# A nanobody interface with a DUF6916 domain

The target is a DUF6916 domain-containing protein from Alphaproteobacteria.

Target sequence: MLLLKPEDFEAWVGKQVRVATIPHAVEVTLVEVKRANYVHDLRDPFSLFFESPLGVSLIDGNYEFDCGKGGPHVIAITQLKPQGDRRVYQAVFN

Starting nanobody (VHH), numbered sequentially along the chain: QVQLQESGGGLVQAGGSLRLSCAASGSDSRITVFGWYRQAPGKQREFVAISVDGYINIAGSVKGRFTISRDNAKNTVYLQMNSLEPEDTAVYYCNVALKGKNYWGQGTQVTVSA

This is the structural model for those sequences.
């Protein structure tokens, strides 16, 4: 099975990423690969953070993202509170 | 087009287990992406688990306690929830992603009492 790792995404930080949506694909920007350290976890989980302009909105769900080594990948995202004039999305991996 | 029916929610004491099911119907294409999200009162909806042909991903807060599985012949995804905690109380939503579109179930309530 393919195990996605934070290293598989780091080359895409700062780049626009095509996301397969209906009726047309949209673009978001991968802005951060964040490794999480939990005191009670023995694994090294990570998150991807994406941003878009306010005029682009991905509702919560799973989409094909054209980023990451061996991509495209189906990635589950949740939309977070907007930051100023940008929408922010998080994908968690464990 | 795709219709989702969740079941298996309910009230359970902390430490208990529940198994959620979600049956998908109405697709003329093979469904390869199933997921679970949850939303507690007053909180933002959060990712729980996804099963894609070739890999599984699960939220860190439930890893080791929850397991996602699927029965492709029945177009059904399951969420086995063990060692439940009151913080797991939420409406759990099934999700299917197909050809760039996400489909959602109506949700099933899980309530974990101390």
């Amino acid at each position: 099975m393919l195990l996605l790792k934070p290293e598989d995404f780091e080359a895409w930080v700062g780049k626009q990423v095509r996301v397969a949506t209906i009726p047309h694909a949209v673009e978001v920007t991968l802005v951060e690969v964040k490794r999480a350290n939990y005191v009670h976890d023995l694994r090294d989980p990570f998150s991807l953070f994406f941003e878009s302009p306010l005029g682009v909105s991905l509702i919560d769900g799973n989409y094909e993202f054209d980023c990451g080594k061996g991509g495209p990948h189906v990635i589950a995202i949740t939309q977070l509170k907007p930051q100023g004039d940008r929408r922010v999305y998080q994908a968690v991996f464990n | 087009q795709v219709q989702l029916q969740e079941s298996g929610g309910g009230l359970v004491q902390a430490g208990g287990s529940l198994r959620l099911s979600c049956a998908a119907s109405g697709s003329d294409s093979r469904i390869t992406v199933f997921g679970w999200y949850r939303q507690a009162p007053g909180k933002q909806r959060e990712f729980v688990a996804i099963s894609v042909d070739g890999y599984i991903n699960i939220a860190g807060s439930v890893k080791g306690r929850f397991t996602i599985s699927r029965d492709n012949a029945k177009n059904t995804v399951y969420l086995q929830m063990n060692s439940l905690e009151p913080e797991d109380t939420a409406v759990y939503y099934c999700n299917v992603a197909l050809k760039g579109k996400n489909y959602w179930g109506q949700g099933t309530q899980v309530t974990v009492s101390a």

All structures and effects described here come from a structural model and are plausible predictions that have not been checked by experiment.

## CDR2 and the target's terminal residues

Trial 1 changed the binder's valine 52 to leucine and glycine 54 to proline, both in CDR2. The variant was predicted to perform worse than the reference, at this point the starting design. Val52 had rested against target Val74, and Gly54 had formed a backbone-to-backbone hydrogen bond with target Leu2. The variant could not be placed reliably on the target. Proline restricts the backbone and lacks an amide hydrogen, so it may have disturbed that pairing, although the longer leucine could also have been responsible.

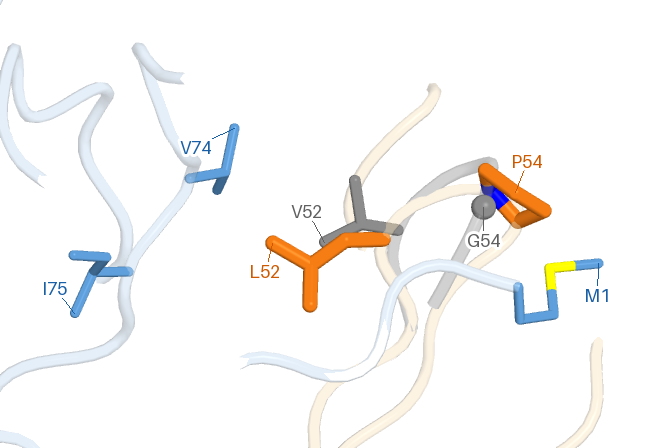
Valine 52 to leucine and glycine 54 to proline, overlaid on the reference pose near target Met1, Val74 and Ile75, with old side chains gray, new ones orange and target residues blue. Each close-up shows one of several predicted models, with close polar atoms joined by dashes; the text counts only contacts that most of the models share.

In trial 2, introducing glycine 54 to proline and asparagine 57 to isoleucine into the binder lowered its predicted affinity. Asn57 had hydrogen-bonded to the backbone of target Val92 and Asn94 while lying against Phe93. No dependable binding arrangement emerged for the variant. An isoleucine side chain cannot make those hydrogen bonds, but with proline again present, its share of the loss remained unknown.

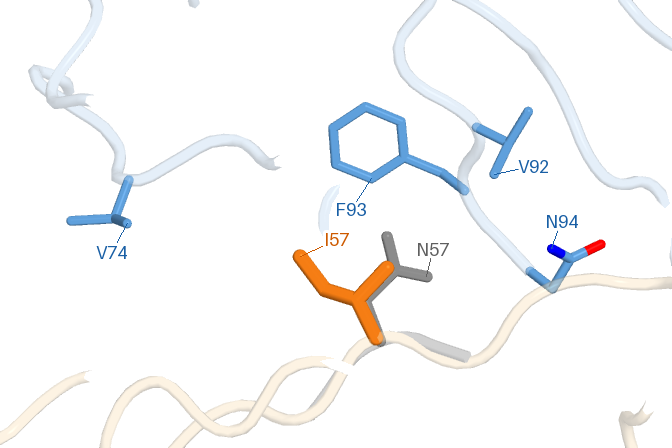
Asparagine 57 to isoleucine, overlaid on the reference pose beside target Val74, Val92, Phe93 and Asn94.

## The surface around target Asn62

Trial 3 changed asparagine 95 to leucine and lysine 99 to valine in the binder's CDR3. Following these changes, the modelled complex showed impaired binding. Asn95 had hydrogen-bonded to target Asn62, whereas Lys99 had only grazed target Ile22. The variant's position on the target was uncertain. Removing the polar partner of Asn62 seemed the likelier cause, though neither change was tested alone.

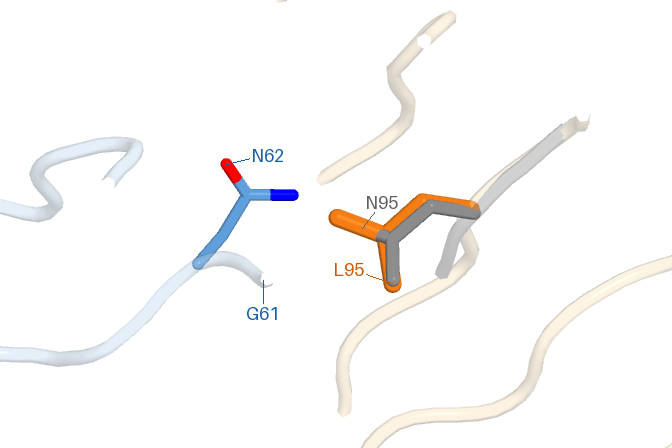
Asparagine 95 to leucine, overlaid on the reference pose beside target Gly61 and Asn62.

Trial 4 changed only asparagine 102 to aspartate, in CDR3. Predicted affinity was diminished relative to the reference. Binder Asn102 had lain against target Gly61 and Tyr63 and hydrogen-bonded to the backbone of Asn62, and the aspartate variant had no convincing fit. Aspartate is nearly the same shape as asparagine, which pointed to chemistry as the cause. Its carboxylate cannot donate a hydrogen bond, and its negative charge may have been unwelcome near target Asp60.

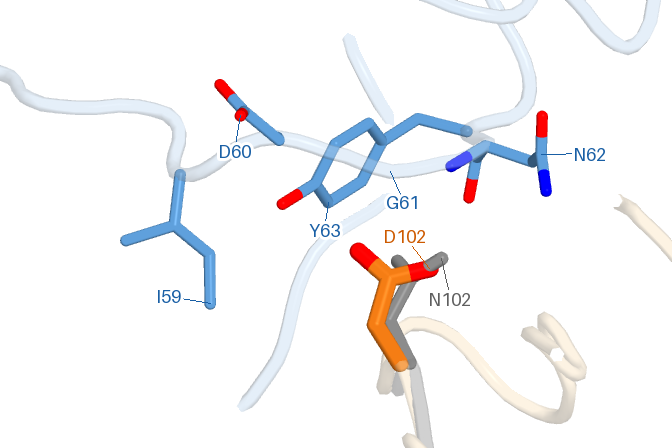
Asparagine 102 to aspartate, overlaid on the reference pose beside target residues Ile59 to Tyr63.

Trial 5 combined isoleucine 50 to serine in CDR2 with alanine 97 to valine in CDR3. Judged against the reference, the pair conferred weaker predicted binding. Both original binder residues had touched target Asn62, and the model found no trustworthy complex once they were replaced. Serine removes much of isoleucine's nonpolar surface, while valine adds a branch close to the backbone. Either could have spoiled the fit around Asn62.

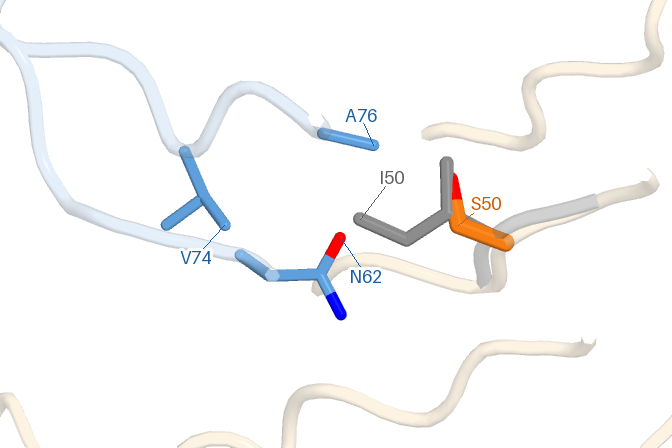
Isoleucine 50 to serine, overlaid on the reference pose near target Asn62, Val74 and Ala76.

Trial 6 changed the binder's glycine 54 to arginine and asparagine 95 to histidine. According to the model, this probably impaired recognition of the target. The original residues had hydrogen-bonded to the backbone of target Leu2 and to target Asn62, respectively, and neither bond could be assessed in the poorly placed variant. Histidine can form hydrogen bonds, but its ring may not have reproduced the amide's geometry. The long, charged arginine was an equally possible cause.

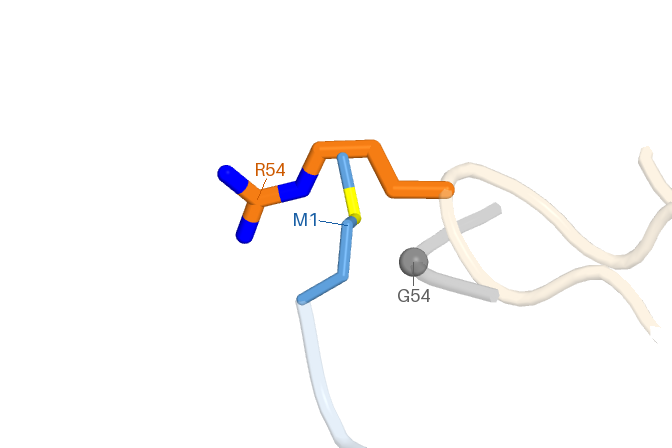
Glycine 54 to arginine, overlaid on the reference pose near target Met1.

Trial 7 changed asparagine 57 to aspartate and alanine 97 to arginine. Against the target, this variant was expected to do worse than the reference. Binder Asn57 had bonded to the backbone of target Val92 and Asn94, and binder Ala97 had sat against target Asn62. The variant's docking remained unresolved. Both changes put a charge where a neutral residue had met the target, and the cost of stripping water from either charge may have gone unrepaid.

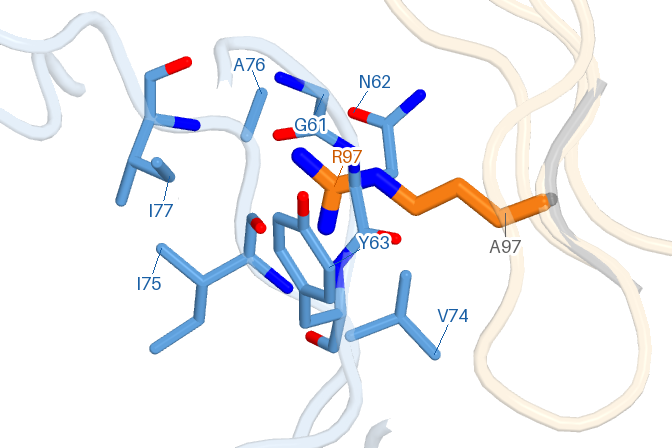
Alanine 97 to arginine, overlaid on the reference pose near target Gly61 to Tyr63 and Val74 to Ile77.

In trial 8, introducing asparagine 102 to histidine into the binder reduced its predicted affinity. The asparagine's hydrogen bond to the backbone of target Asn62, and its contacts with Gly61 and Tyr63, gave way to an ill-defined complex. Taken with trial 4, this suggested that polarity alone was insufficient at binder position 102. The side chain probably also had to be compact and uncharged.

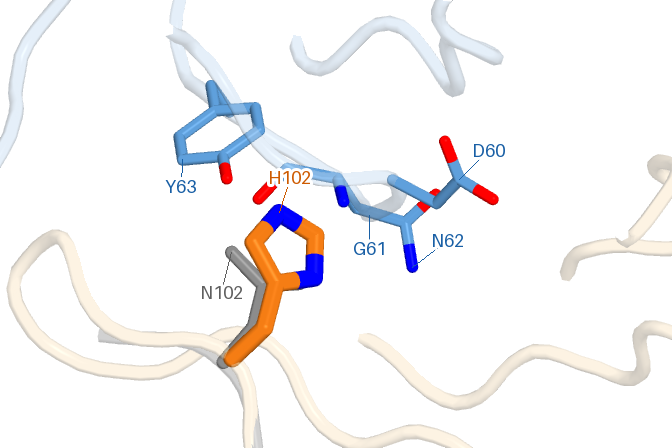
Asparagine 102 to histidine, overlaid on the reference pose beside target Asp60, Gly61, Asn62 and Tyr63.

Trial 9 tested alanine 97 to valine by itself. After this change, the complex showed poorer predicted binding. Binder Ala97 had nestled against target Asn62, but the valine variant could not be docked with any certainty. Valine branches at its first side-chain carbon, and bulk so near the backbone may have fitted badly here. This change was enough to account for the direction of trial 5, leaving the effect of binder Ser50 undetermined.

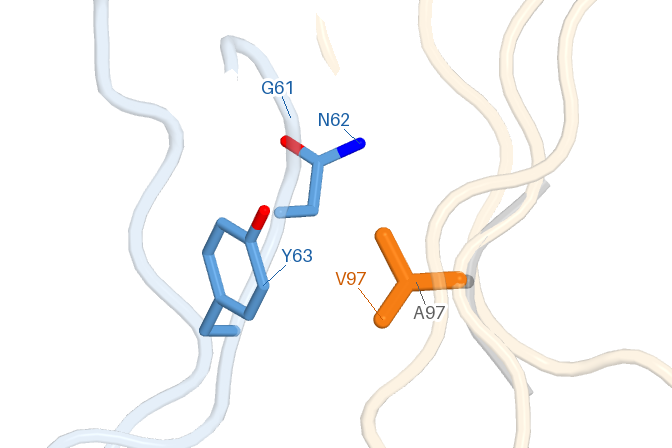
Alanine 97 to valine, overlaid on the reference pose beside target Gly61, Asn62 and Tyr63.

Trial 10 paired asparagine 57 to tyrosine with asparagine 102 to histidine. Computed affinity fell below that of the reference. Both binder asparagines had hydrogen-bonded to the target's backbone, Asn57 at Val92 and Asn94, and Asn102 at Asn62. Again no reliable complex was obtained. Since His102 had been unfavorable alone, the trial showed only that Tyr57 did not rescue it.

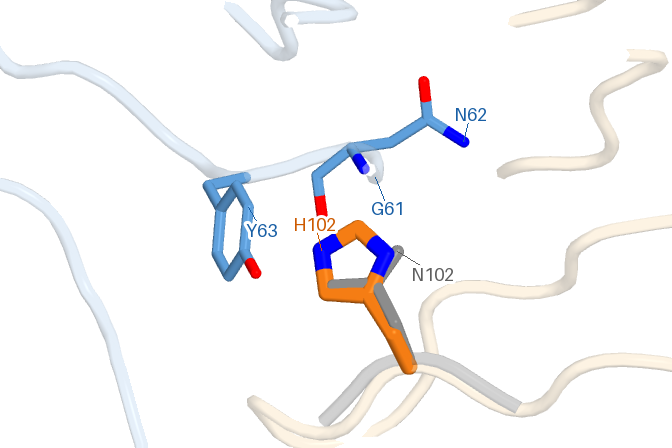
Asparagine 102 to histidine, overlaid on the reference pose near target Gly61, Asn62 and Tyr63.

## CDR3 and the target loop at Ala20 to Ile22

Trial 11 changed the binder's glycine 100 to lysine. Compared with the reference, this conferred improved predicted binding. Gly100 had merely brushed target Ala20, Thr21, Ile22 and Tyr63. Lys100 settled against Ala20, Thr21 and Ile22, and the neighboring binder Lys101 gained contact with Ile22. Lysine has a long hydrocarbon stem, which can cover a surface while its charged tip stays in water, and this probably explained the gain. The variant became the reference.

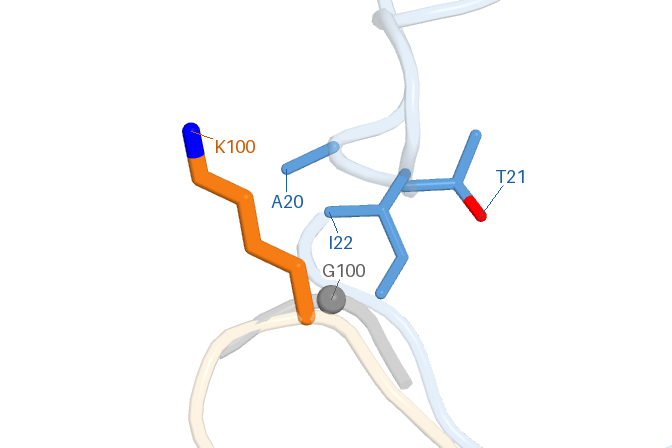
Glycine 100 to lysine beside target Ala20, Thr21 and Ile22.

## CDR2 and the target's C terminus

Trial 12 changed isoleucine 58 to tyrosine in the binder's CDR2. In the model, this enhanced recognition of the target by a large margin. Both residues hydrogen-bonded through their backbone to target Asn94, and elsewhere binder Gln44 lost contact with target Thr78. These contacts did not explain the improvement. The aromatic ring may have steadied the binder's own structure, but that was conjecture. Tyr58 joined Lys100 in the new reference.

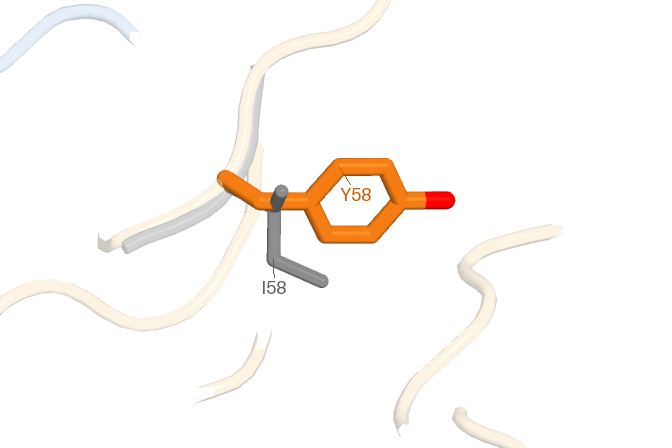
Isoleucine 58 to tyrosine, with no target residue close enough to be drawn.

Trial 13 changed tyrosine 58 to glutamine and lysine 99 to tyrosine. This variant was predicted to bind the target less well than the reference. Binder Gln58 kept the backbone hydrogen bond to target Asn94, and binder Tyr99 only skimmed target Ile22, as the lysine had. Elsewhere, the binder's framework Tyr37 lost a hydrogen bond to target Asn62. The result was consistent with an indirect benefit from Tyr58, although the two changes could not be separated.

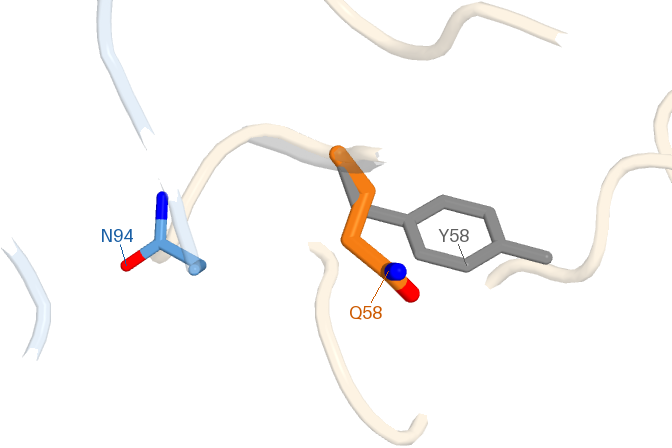
Tyrosine 58 to glutamine beside target Asn94.

In trial 14, introducing glycine 54 to leucine and tyrosine 58 to arginine into the binder sharply lowered its predicted affinity. Leu54 lost the backbone pairing with target Leu2 and kept no lasting contact. Arg58 lost the bond to target Asn94 and only just reached that residue. Binder Tyr55 and Lys63 also lost their hydrogen bonds to the backbone of target Val74 and Asn94, respectively. Such widespread losses suggested that the whole CDR2 region had loosened, through either change or both.

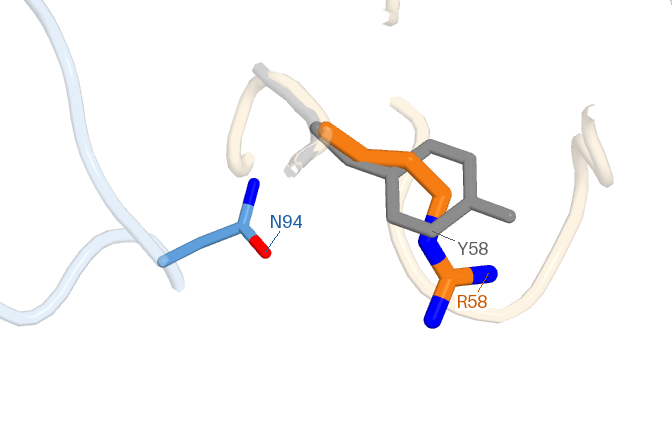
Tyrosine 58 to arginine near target Asn94.

## The target strands at Asn62 and Val74 and their edges

Trial 15 changed the binder's valine 52 to threonine and alanine 97 to leucine. Following these changes, the modelled complex showed improved binding. Thr52, similar in shape to valine, stayed against target Val74. Leu97 kept alanine's contact with target Asn62 and extended to Tyr63 and Val74, while binder Tyr55 gained contact with target Phe93. In exchange, binder Val33 lost contact with target Asn62, binder Lys100 with target Ile22, and binder Arg45 lost its salt bridge to target Asp60.

Leucine branches one carbon farther out than valine, so it may have cleared a tight spot near the backbone and reached nonpolar surface beyond. That would reconcile this result with trial 9, although Thr52 might also have contributed. Both changes were carried into the reference.

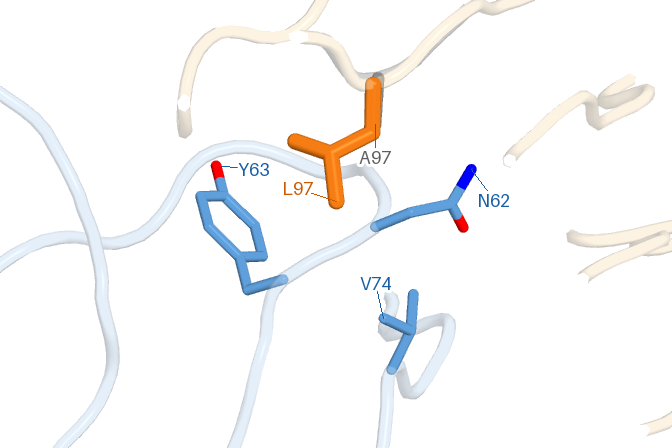
Alanine 97 to leucine beside target Asn62, Tyr63 and Val74.

Trial 16 changed lysine 99 to arginine in CDR3. Predicted affinity stayed about level with the reference. Both binder side chains were long and positively charged, and both made only glancing contact with target Ile22, as would suit a largely exposed position. Binder Tyr37 and Trp104 lost contact with target Thr78 and Asp60, respectively, at no evident cost. The reference kept Lys99.

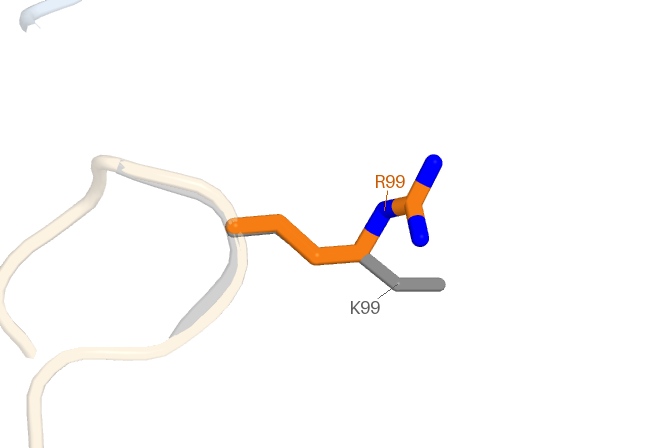
Lysine 99 to arginine, with no target residue near enough to be shown.

Trial 17 changed glycine 35 to glutamate in the binder's CDR1. Judged against the reference, this conferred much weaker predicted binding. Gly35 had made only faint contact with target Asn62, yet the glutamate variant had no credible placement on the target. Glycine probably left room for the two surfaces to meet, and glutamate would have forced both bulk and charge into that space. A residue with little contact could therefore still matter greatly.

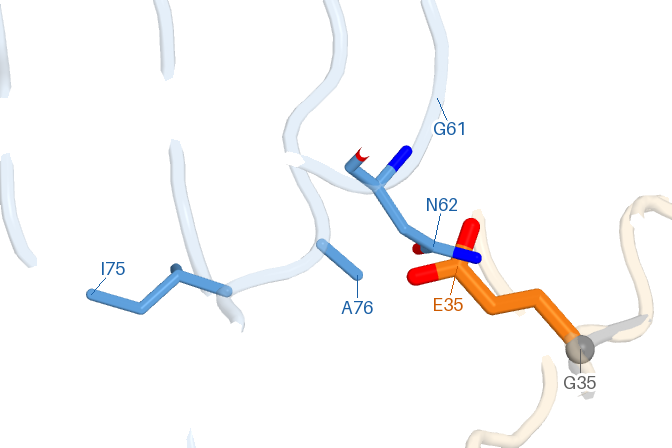
Glycine 35 to glutamate, overlaid on the reference pose near target Gly61, Asn62, Ile75 and Ala76.

Trial 18 changed the binder's glycine 54 to aspartate and asparagine 102 to threonine. According to the model, the pair probably enhanced recognition of the target. Asp54 preserved the backbone pairing with target Leu2 and added close contact with that residue. Thr102, like the asparagine, touched target Gly61 and hydrogen-bonded to the backbone of Asn62. Elsewhere, binder Val33, Tyr37 and Gln44 gained contact with target Asn62, Asp60 and Thr78, respectively. Tyr37 lost its hydrogen bond to target Asn62 and its contact with Thr78, and binder Leu97 drew away from target Tyr63.

Aspartate often suits the tight turns that glycine occupies, which may have set it apart from proline, arginine and leucine at position 54. Threonine fitted the apparent need for a compact, neutral, polar residue at 102. Neither change could be credited alone, and both entered the reference.

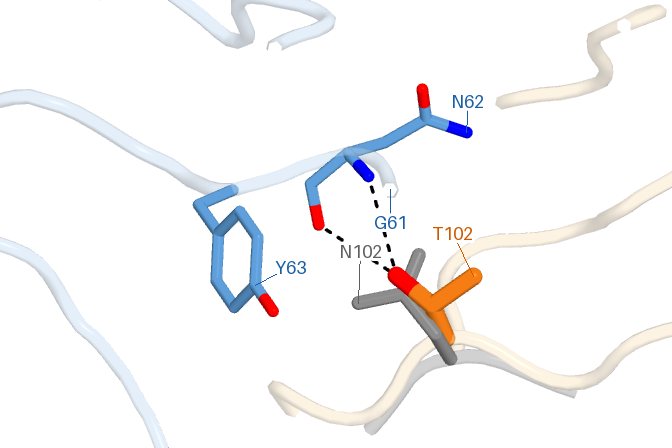
Asparagine 102 to threonine beside target Gly61, Asn62 and Tyr63.

Trial 19 changed threonine 52 to valine and aspartate 53 to glycine in CDR2. The variant was predicted to perform far worse than the reference. Binder Thr52 had lain against target Val74, and binder Asp53 had scarcely reached target Met1. The model could not settle on a complex for the variant. Because valine had served at position 52 in earlier references, suspicion fell on Gly53, which may have made the loop too flexible. However, threonine might have become important alongside the newer Asp54.

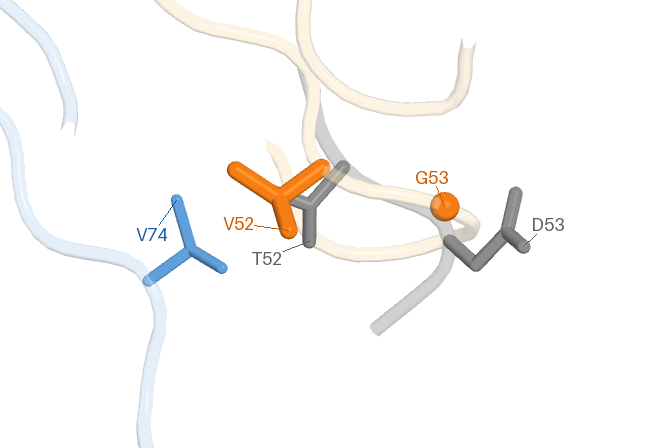
Threonine 52 to valine and aspartate 53 to glycine, overlaid on the reference pose near target Val74.

## The interface as a whole

The best design was the reference from trial 18. It carried Thr52, Asp54, Tyr58, Leu97, Lys100 and Thr102, had a confidently modelled interface, and was predicted to bind far better than the starting nanobody.

Final sequence: QVQLQESGGGLVQAGGSLRLSCAASGSDSRITVFGWYRQAPGKQREFVAISTDDYINYAGSVKGRFTISRDNAKNTVYLQMNSLEPEDTAVYYCNVLLKKKTYWGQGTQVTVSA

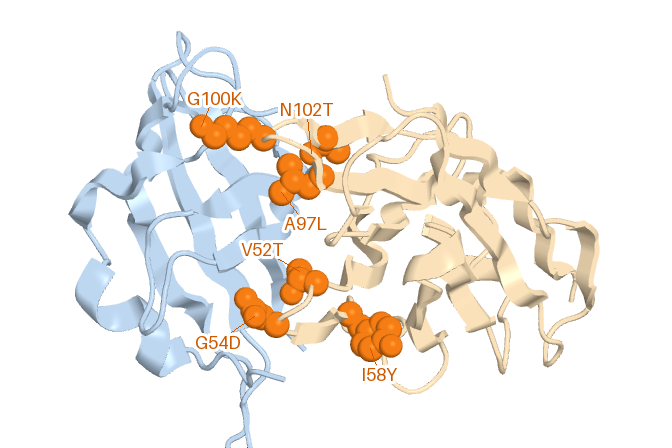
The final complex, with the target pale blue, the binder pale orange and the side chains that differ from the start shown as orange spheres.

The predictions favored a close, uncharged fit around target Asn62 and Val74. On the binder, this meant nonpolar Val33, Ile50 and Leu97, a threonine or valine at 52, and glycine at 35 to leave room. Asn95 hydrogen-bonded to target Asn62, and a compact, neutral, polar residue at 102 bonded to its backbone.

Further hydrogen bonds to the target's backbone ran across the interface. Binder residue 54 met target Leu2, Tyr55 met Val74, and Asn57 met Val92 and Asn94. In the binder's framework, which was never varied, Tyr37 bonded to target Gly61 and Ile77, Gln44 to target Gln79 and Lys63 to target Asn94, while Arg45 formed a salt bridge with target Asp60. At the edges, the predictions favored lysine at binder position 100, against target Ala20 and Thr21, and especially tyrosine at 58, whose benefit appeared indirect. Position 99 accepted lysine or arginine.

The clearest things for a binder to avoid, according to the predictions, were glutamate at 35, valine at 97, and aspartate or histidine at 102. Paired changes also advised caution, less firmly, about proline, arginine or leucine at 54, glycine at 53, arginine at 97, and replacing Asn57, Tyr58 or Asn95.